Editing a nanobody against a PTS EIIB type-3 domain

The target was a PTS EIIB type-3 domain-containing protein from Coriobacteriaceae. Its site comprised a helical face running from Lys58 to Lys66, a loop leading into a strand at Ile73 to Ile75, and the end of the last helix around Glu95.

Target sequence: MKWMLCCFAGMTTSILGAKLEEEARGRGLDVEVKVFPIAEAESAMDGMQAILLGPHVKYMAEELAKTAGDIPIYIIPPQDFGMMNTKKIVDAVLEAIG

Starting nanobody: EVQLVESGGGLVQAGGSLRLSCAASGRTDILKVMGWFRQAPGKERTFVARINIRGGSTYYADSVKGRFTISRDNAKNTVYLQMNSLKPEDTAIYYCAAGPALSDDEDYGYWGQGTQVTVSS

Predicted structure:
């Protein structure tokens, strides 16, 4: 599976992406987390199974939904983003995928 | 623009049941989640239940697990909340919510006007 992670650019986003992959792997899931700036999200979302939005870019959810088709979107809560609560984030993404 | 209209609220005796409905109209193609929140007088609005539109998975607040069931009509943009074994503490205005993304907060984007549920002892 491929998951898009969008936030403002920065090292925190890349670290979260790697930790999400590690949490998923620990559950036996083959997940690749692709990190993109929010400005590139619409052009890069093809082939993704989920779109994860950091709290600072949650305002883009409706616009992205117009082009995402069946791709689910999950907004990461600020507390879980800052604490890198990957267990809760992976649980929520799997719920969004269904 | 999405519009949400709740119905089905009312007065019921403790131990009774009610079924709430929420009909979505307008640009419903962007909706990924629908759910219910409730607000008792003088309290904060709290999560009750949600359903993922794509896969139909459900999630419930602990206070309503086993008593409430959220469901969706596949042919319509309508969700239901079946409320069984009602208690006086379930008394609240129940709000339908919907949005383009799954969120644990009140970041759904669209809200109904609310429907009153009153459970008498």
């Amino acid at each position: 599976m491929k998951w898009m992670l969008c936030c403002f650019a920065g090292m925190t986003t890349s670290i979260l992406g790697a930790k999400l992959e590690e949490e998923a792997r620990g559950r036996g899931l083959d997940v690749e987390v692709k990190v993109f700036p929010i400005a590139e999200a619409e052009s890069a979302m093809d082939g993704m199974q989920a779109i994860l939005l950091g709290p600072h870019v949650k305002y883009m959810a409706e616009e992205l939904a117009k082009t995402a088709g069946d791709i689910p979107i999950y907004i990461i809560p600020p507390q879980d983003f800052g604490m890198m609560n990957t267990k809760k984030i992976v649980d929520a993404v799997l719920e969004a995928i269904g | 623009e999405v519009q949400l209209v709740e119905s089905g609220g009312g007065l019921v005796q403790a131990g009774g049941s009610l079924r709430l409905s929420c009909a979505a109209s307008g640009r419903t193609d962007i909706l990924k989640v629908m759910g219910w929140f409730r607000q008792a007088p003088g309290k904060e609005r709290t999560f009750v239940a949600r359903i993922n539109i794509r896969g139909g998975s459900t999630y419930y607040a602990d206070s309503v697990k086993g008593r409430f069931t959220i469901s969706r009509d596949n042919a319509k943009n309508t969700v239901y909340l079946q409320m069984n074994s009602l208690k006086p503490e379930d008394t609240a205005i129940y709000y339908c919510a919907a949005g383009p993304a799954l969120s644990d907060d009140e970041d759904y984007g669209y809200w109904g006007q609310g429907t009153q549920v009153t459970v008498s002892s």

All structures and binding outcomes here came from computation rather than measurement. Numbering is sequential along each chain, without an antibody scheme. Each step edited the nanobody's best version so far, called the baseline.

The first step put glutamine in place of Lys32 in CDR1 and asparagine in place of Gly55 in CDR2. Binding-wise, this variant was predicted to be greatly improved. Lys32 had hydrogen-bonded to the target backbone at Gly69, whereas Gln32 bonded to it at Ile71 and Ile73 and lay against Pro72 and Ile73. Gly55 had hardly reached the target, but Asn55 bonded to its backbone at Ala96 and Ile97. Amides can both donate and accept hydrogen bonds, which probably suited this exposed backbone. Both edits entered the baseline.

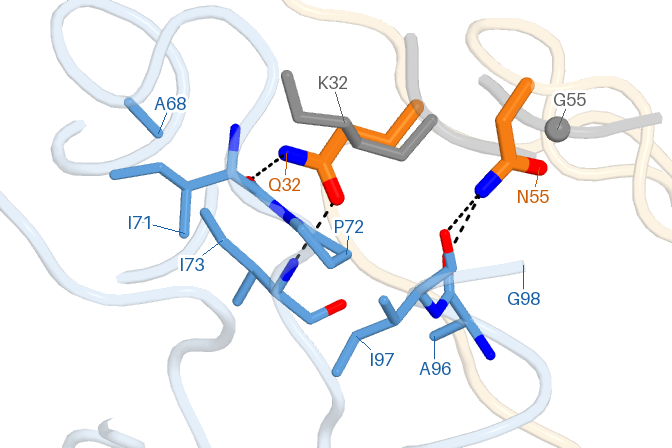
Glutamine in place of Lys32 and asparagine in place of Gly55 near target Ile71, Ile73, Ala96 and Ile97, with old side chains gray, new ones orange and target residues blue. Each close-up shows one of several predicted models, with close polar atoms joined by dashes; the text goes by what most predictions agree on, which may be fewer bonds.

Next came lysine in place of Arg54 in CDR2 and, in CDR3, valine in place of Pro100, glycine in place of Ser103 and glutamate in place of Asp107. The modelled complex bound more tightly than the baseline. Lys54 kept the backbone bond to target Gly69 and added contact with Asp70. Val100 sat on target Ala61 and Glu62 as proline had, and Gly103 only grazed the strand. The longer Glu107 retained the salt bridge to target Lys58 while also reaching Ile75. The added contacts may have helped, though no edit was isolated. All four were carried forward.

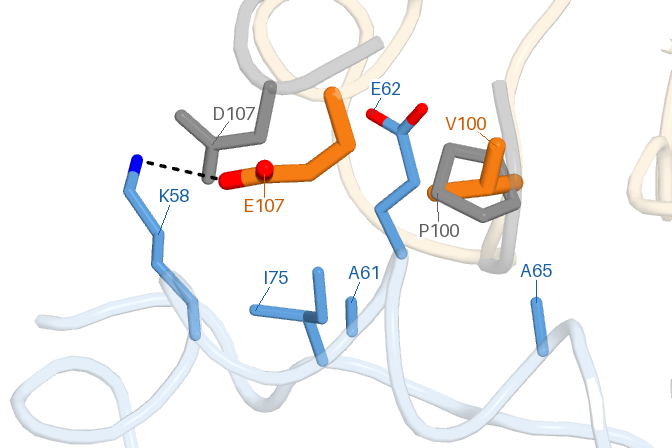
Valine in place of Pro100 and glutamate in place of Asp107, with target Lys58, Ala61, Glu62 and Ile75.

With tryptophan in place of Asn52 in CDR2 and tyrosine in place of Glu107, predicted recognition of the target deteriorated sharply. Trp52 gave up asparagine's backbone bond to target Ala96, although it bonded to Glu95 and covered both residues. Tyr107 still touched target Ile75 but, being neutral, lost the Lys58 salt bridge. Aromatic bulk apparently did not compensate, and the baseline stood.

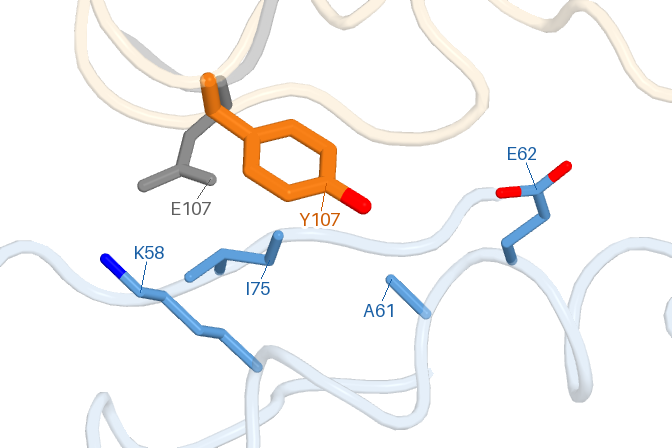
Tyrosine in place of Glu107, with target Lys58 and Ile75.

Threonine in place of Lys54, together with histidine in place of Tyr110 in CDR3, weakened predicted binding considerably. The short Thr54 stayed against target Asp70 but lost the bond to Gly69. His110 bonded to target Glu62 just as tyrosine had, so the contacts revealed no fault there. Neither edit was kept.

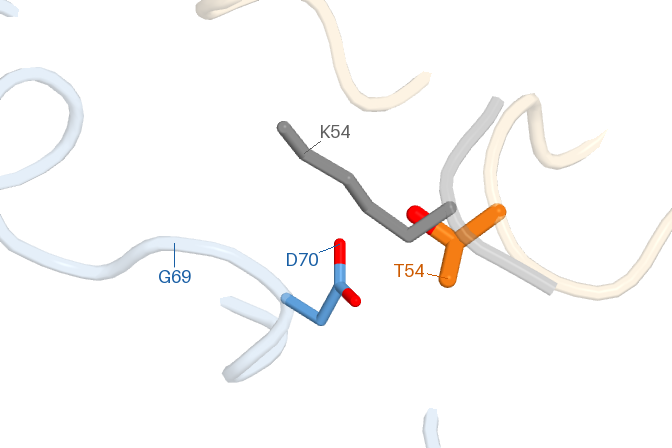
Threonine in place of Lys54, beside target Gly69 and Asp70.

The fifth step combined serine in place of Arg27 and valine in place of Ile30, both in CDR1, with serine in place of Gly103 and phenylalanine in place of Tyr110. It seemed from the model that this left affinity much lower. Ser27 lost arginine's contact with target Lys66. Ile30 had spanned target Glu62, Ala65 and Lys66, while the smaller valine reached only Ala65. Ser103 made no lasting contact, and Phe110 lacked the hydroxyl to bond to target Glu62. The grip on the helix had probably loosened, and the set was discarded.

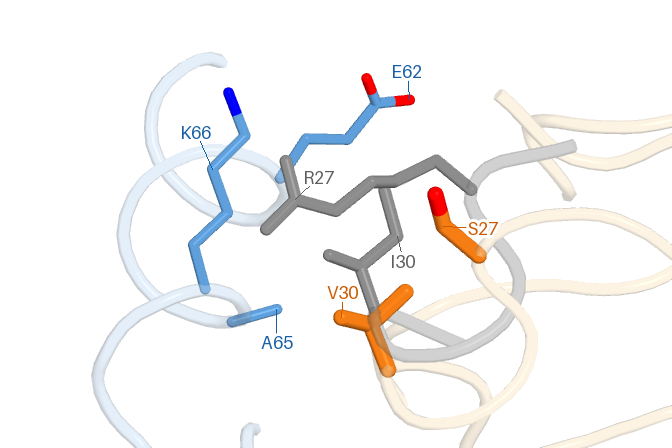
Valine in place of Ile30 and serine in place of Arg27, with target Glu62, Ala65 and Lys66.

Following two CDR3 edits, phenylalanine in place of Ala101 and tyrosine in place of Asp104, the nanobody was expected to bind far more weakly. Phe101 extended alanine's contacts with target Ile73 and Ile75 to Lys58 and Ala61. Tyr104 kept target Pro77 and added Pro78 and Ile75, including a backbone bond to the latter. However, binder Leu102 and Glu107 lost contact with the strand's side chains, and binder Arg50 lost its salt bridge to target Glu95. The rings may have displaced their neighbours. The baseline was retained.

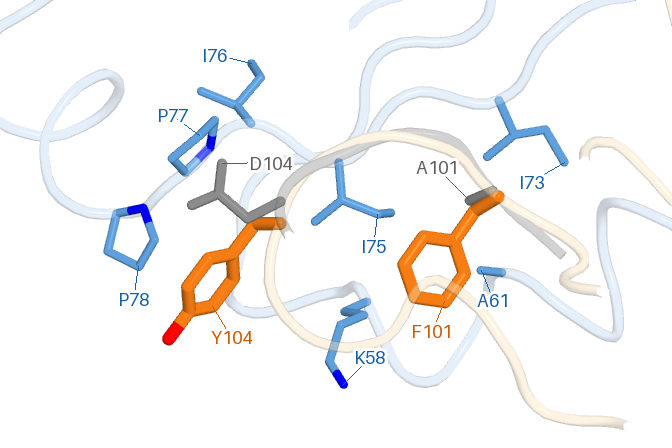
Phenylalanine in place of Ala101 and tyrosine in place of Asp104, with target Lys58, Ile73, Ile75 and Pro77.

Then came tyrosine in place of Arg27 and glutamine in place of Val100. In binding terms, the variant was predicted to be badly impaired. Tyr27 still lay on target Lys66, now without a clash of positive charges, and Gln100 still lay on target Ala61 and Glu62. These contacts did not explain the drop, and neither edit was adopted.

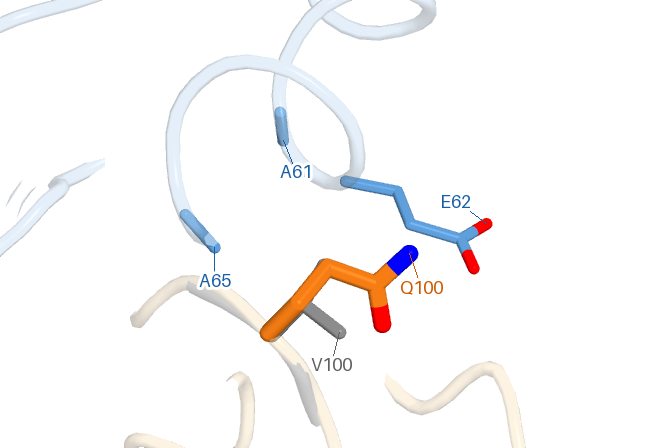
Glutamine in place of Val100, with target Ala61, Glu62 and Ala65.

The eighth step tried aspartate in place of Ile30, valine in place of Gln32, phenylalanine in place of Tyr59 in CDR2 and leucine in place of Val100. The computed complex bound far less tightly than the baseline, and its arrangement was too uncertain to read contacts from. Plausibly, aspartate was unwelcome beside target Glu62, and valine could not reproduce glutamine's backbone bonds. The edits were dropped.

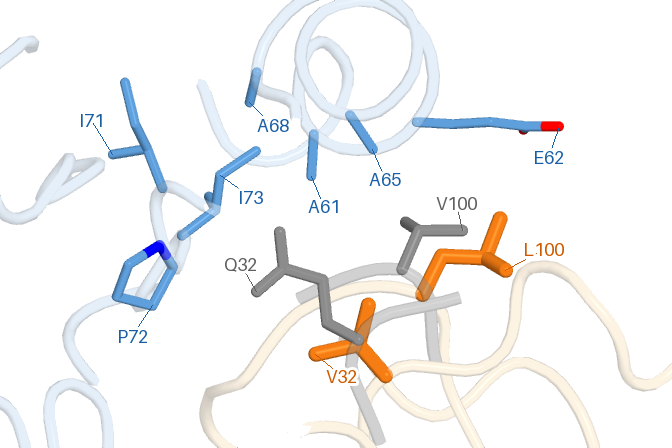
Leucine in place of Val100 and valine in place of Gln32, with target Ala61, Glu62, Ile71 and Ile73.

With asparagine in place of Ser57 in CDR2 and phenylalanine in place of Tyr108 in CDR3, predicted recognition improved. Ser57 had only brushed target Glu95, but Asn57 bonded to its backbone, as binder Asn55 now did too. Binder Arg50 lost its salt bridge to that residue. Position 108 had no stable target contact either way, so the backbone bonds were the likelier cause, though an effect on loop shape remained possible. This became the baseline.

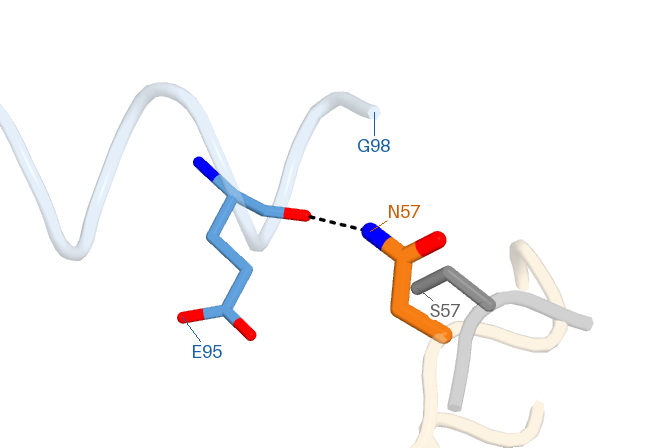
Asparagine in place of Ser57, near target Glu95 and Gly98.

Arginine in place of Asn57, paired with tyrosine in place of Gly103, greatly weakened computed binding. Arg57 rested on target Glu95, losing the backbone bond without forming a salt bridge. Tyr103 pressed against target Ile75, while binder Glu107 lost its contact there, which suggested crowding. The pair was rejected.

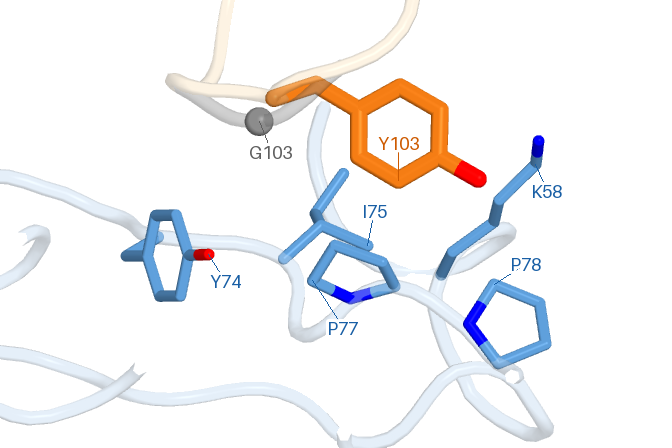
Tyrosine in place of Gly103, with target Tyr74, Ile75 and Pro77.

The next step used phenylalanine in place of Ile30, alanine in place of Gly103, alanine in place of Glu106 in CDR3 and aspartate in place of Glu107. Predicted affinity appeared to end up much lower. Of isoleucine's partners on the target helix, Phe30 kept only Lys66. Ala103 touched target Ile75, and Ala106 gave up a marginal contact with Lys58. Asp107 held the salt bridge but no longer reached Ile75. Binder Gln32 also lost its bond to target Ile71, so the fit may have suffered in several places. Nothing was kept.

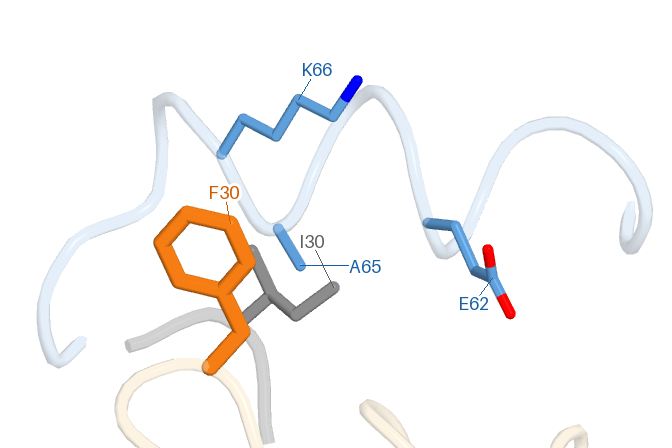
Phenylalanine in place of Ile30, with target Glu62, Ala65 and Lys66.

After valine in place of Arg27 and arginine in place of Asn57, the nanobody was predicted to bind more weakly. Val27 relieved the like-charge pairing with target Lys66 but also lost contact with it, and Arg57 again forfeited the Glu95 backbone bond. Salt bridges from binder Lys54 and Asp104 to target Asp70 and Lys88 apparently did not make up for this. The baseline stayed.

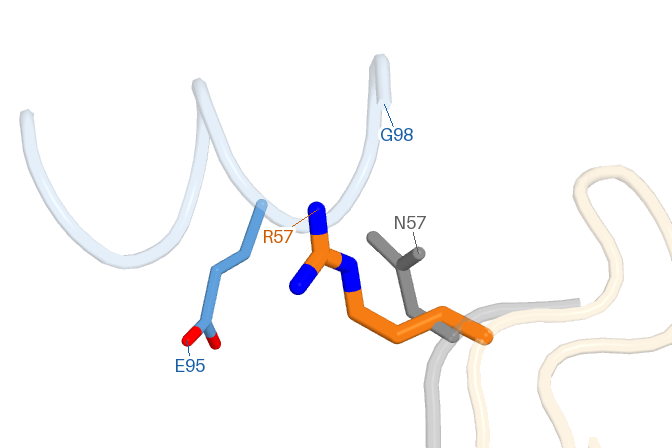
Arginine in place of Asn57, near target Glu95 and Gly98.

Another variant carried leucine in place of Ile30, leucine in place of Lys54, arginine in place of Asn57 and methionine in place of Glu107. Binding-wise, it was modelled as impaired. Leu30 kept target Ala65 and Lys66 but missed Glu62. Leu54 lay on target Asp70 and Pro72 without bonding to Gly69, Arg57 behaved as before, and Met107 kept target Ile75 without the salt bridge. Trading polar bonds for nonpolar contact seemed a poor exchange, and it was not carried forward.

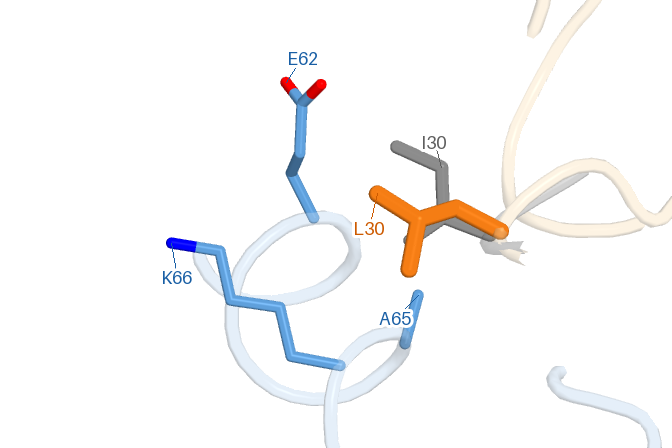
Leucine in place of Ile30, with target Glu62, Ala65 and Lys66.

With glutamine in place of Glu107 and glutamine in place of Tyr110, the predicted complex bound much less tightly than the baseline. Gln107 had glutamate's size but not its charge, and it lost the bridge to target Lys58 and most of the Ile75 contact. Gln110 scarcely met target Glu62. Losing both polar anchors on the helix was the likely cost, so the baseline held.

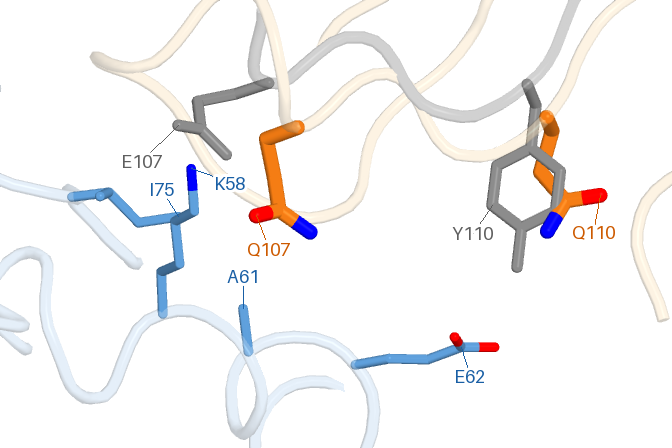
Glutamine in place of both Glu107 and Tyr110, with target Lys58, Glu62 and Ile75.

Given tyrosine in place of Gln32 and asparagine in place of Tyr110, recognition was expected to deteriorate markedly. Tyr32 bonded to the target backbone from Gly69 to Ile71 but left Ile73, and binder Lys54 lost its own bond to Gly69, perhaps through competition. Asn110 was probably too short to hold target Glu62. Both edits were set aside.

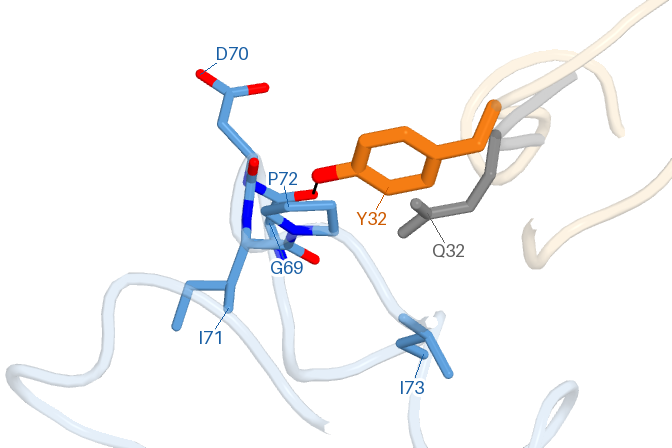
Tyrosine in place of Gln32, along the target from Gly69 to Ile73.

Isoleucine in place of Val100, with aspartate in place of Glu107, weakened modelled binding substantially. Both residues kept their predecessors' contacts, including the salt bridge to target Lys58. Yet binder Ile30 lost target Glu62, and binder Gln32 lost its Ile71 bond and its packing against Ile73. Small size changes in CDR3 may have shifted how CDR1 sat. The baseline was unchanged.

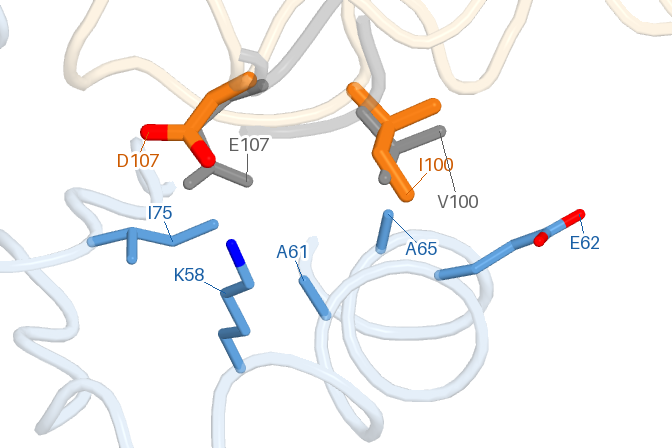
Isoleucine in place of Val100 and aspartate in place of Glu107, with target Lys58, Ala61, Glu62 and Ile75.

The best design overall was therefore the one from the ninth step, carrying Gln32, Lys54, Asn55, Asn57, Val100, Gly103, Glu107 and Phe108. Its interface was modelled with confidence, and its predicted binding was far better than the starting nanobody's.

Final nanobody: EVQLVESGGGLVQAGGSLRLSCAASGRTDILQVMGWFRQAPGKERTFVARINIKNGNTYYADSVKGRFTISRDNAKNTVYLQMNSLKPEDTAIYYCAAGVALGDDEEFGYWGQGTQVTVSS

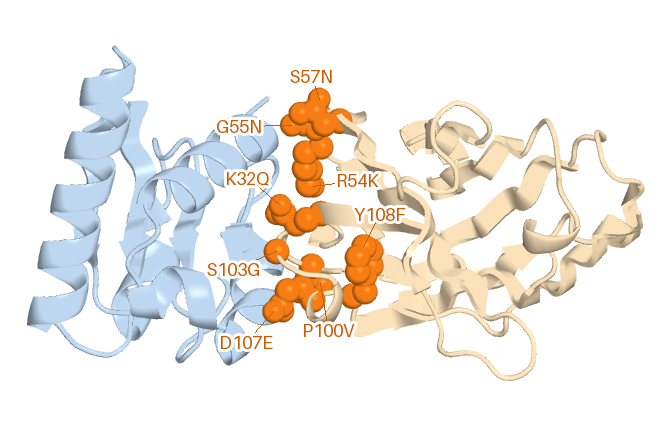
The whole final complex, with the target pale blue, the nanobody pale orange and side chains differing from the start as orange spheres.

Since edits always came in groups, preferences at single positions remained inferences. Above all, the predictions favored a binder that satisfied the target's exposed backbone. Binder Leu102 paired backbone to backbone with target Ile73 and Ile75, with the small Ala101 beside it. Gln32 and Lys54 bonded along the target from Gly69 to Ile73, and asparagines at binder positions 52, 55 and 57 bonded at target Glu95 and Ala96. On the helical face, the predictions favored compact branched side chains, Ile30 and Val100, along with Glu107 for target Lys58 and Tyr110 for target Glu62.

The predictions went against variants with large rings at binder positions 30, 32, 52, 101, 103 or 104, a side chain larger than valine at 100, arginine at 57, a neutral residue at 107, or any tested replacement of Arg27 or Tyr110. Well-placed polar groups and a snug fit appeared to matter more than added bulk.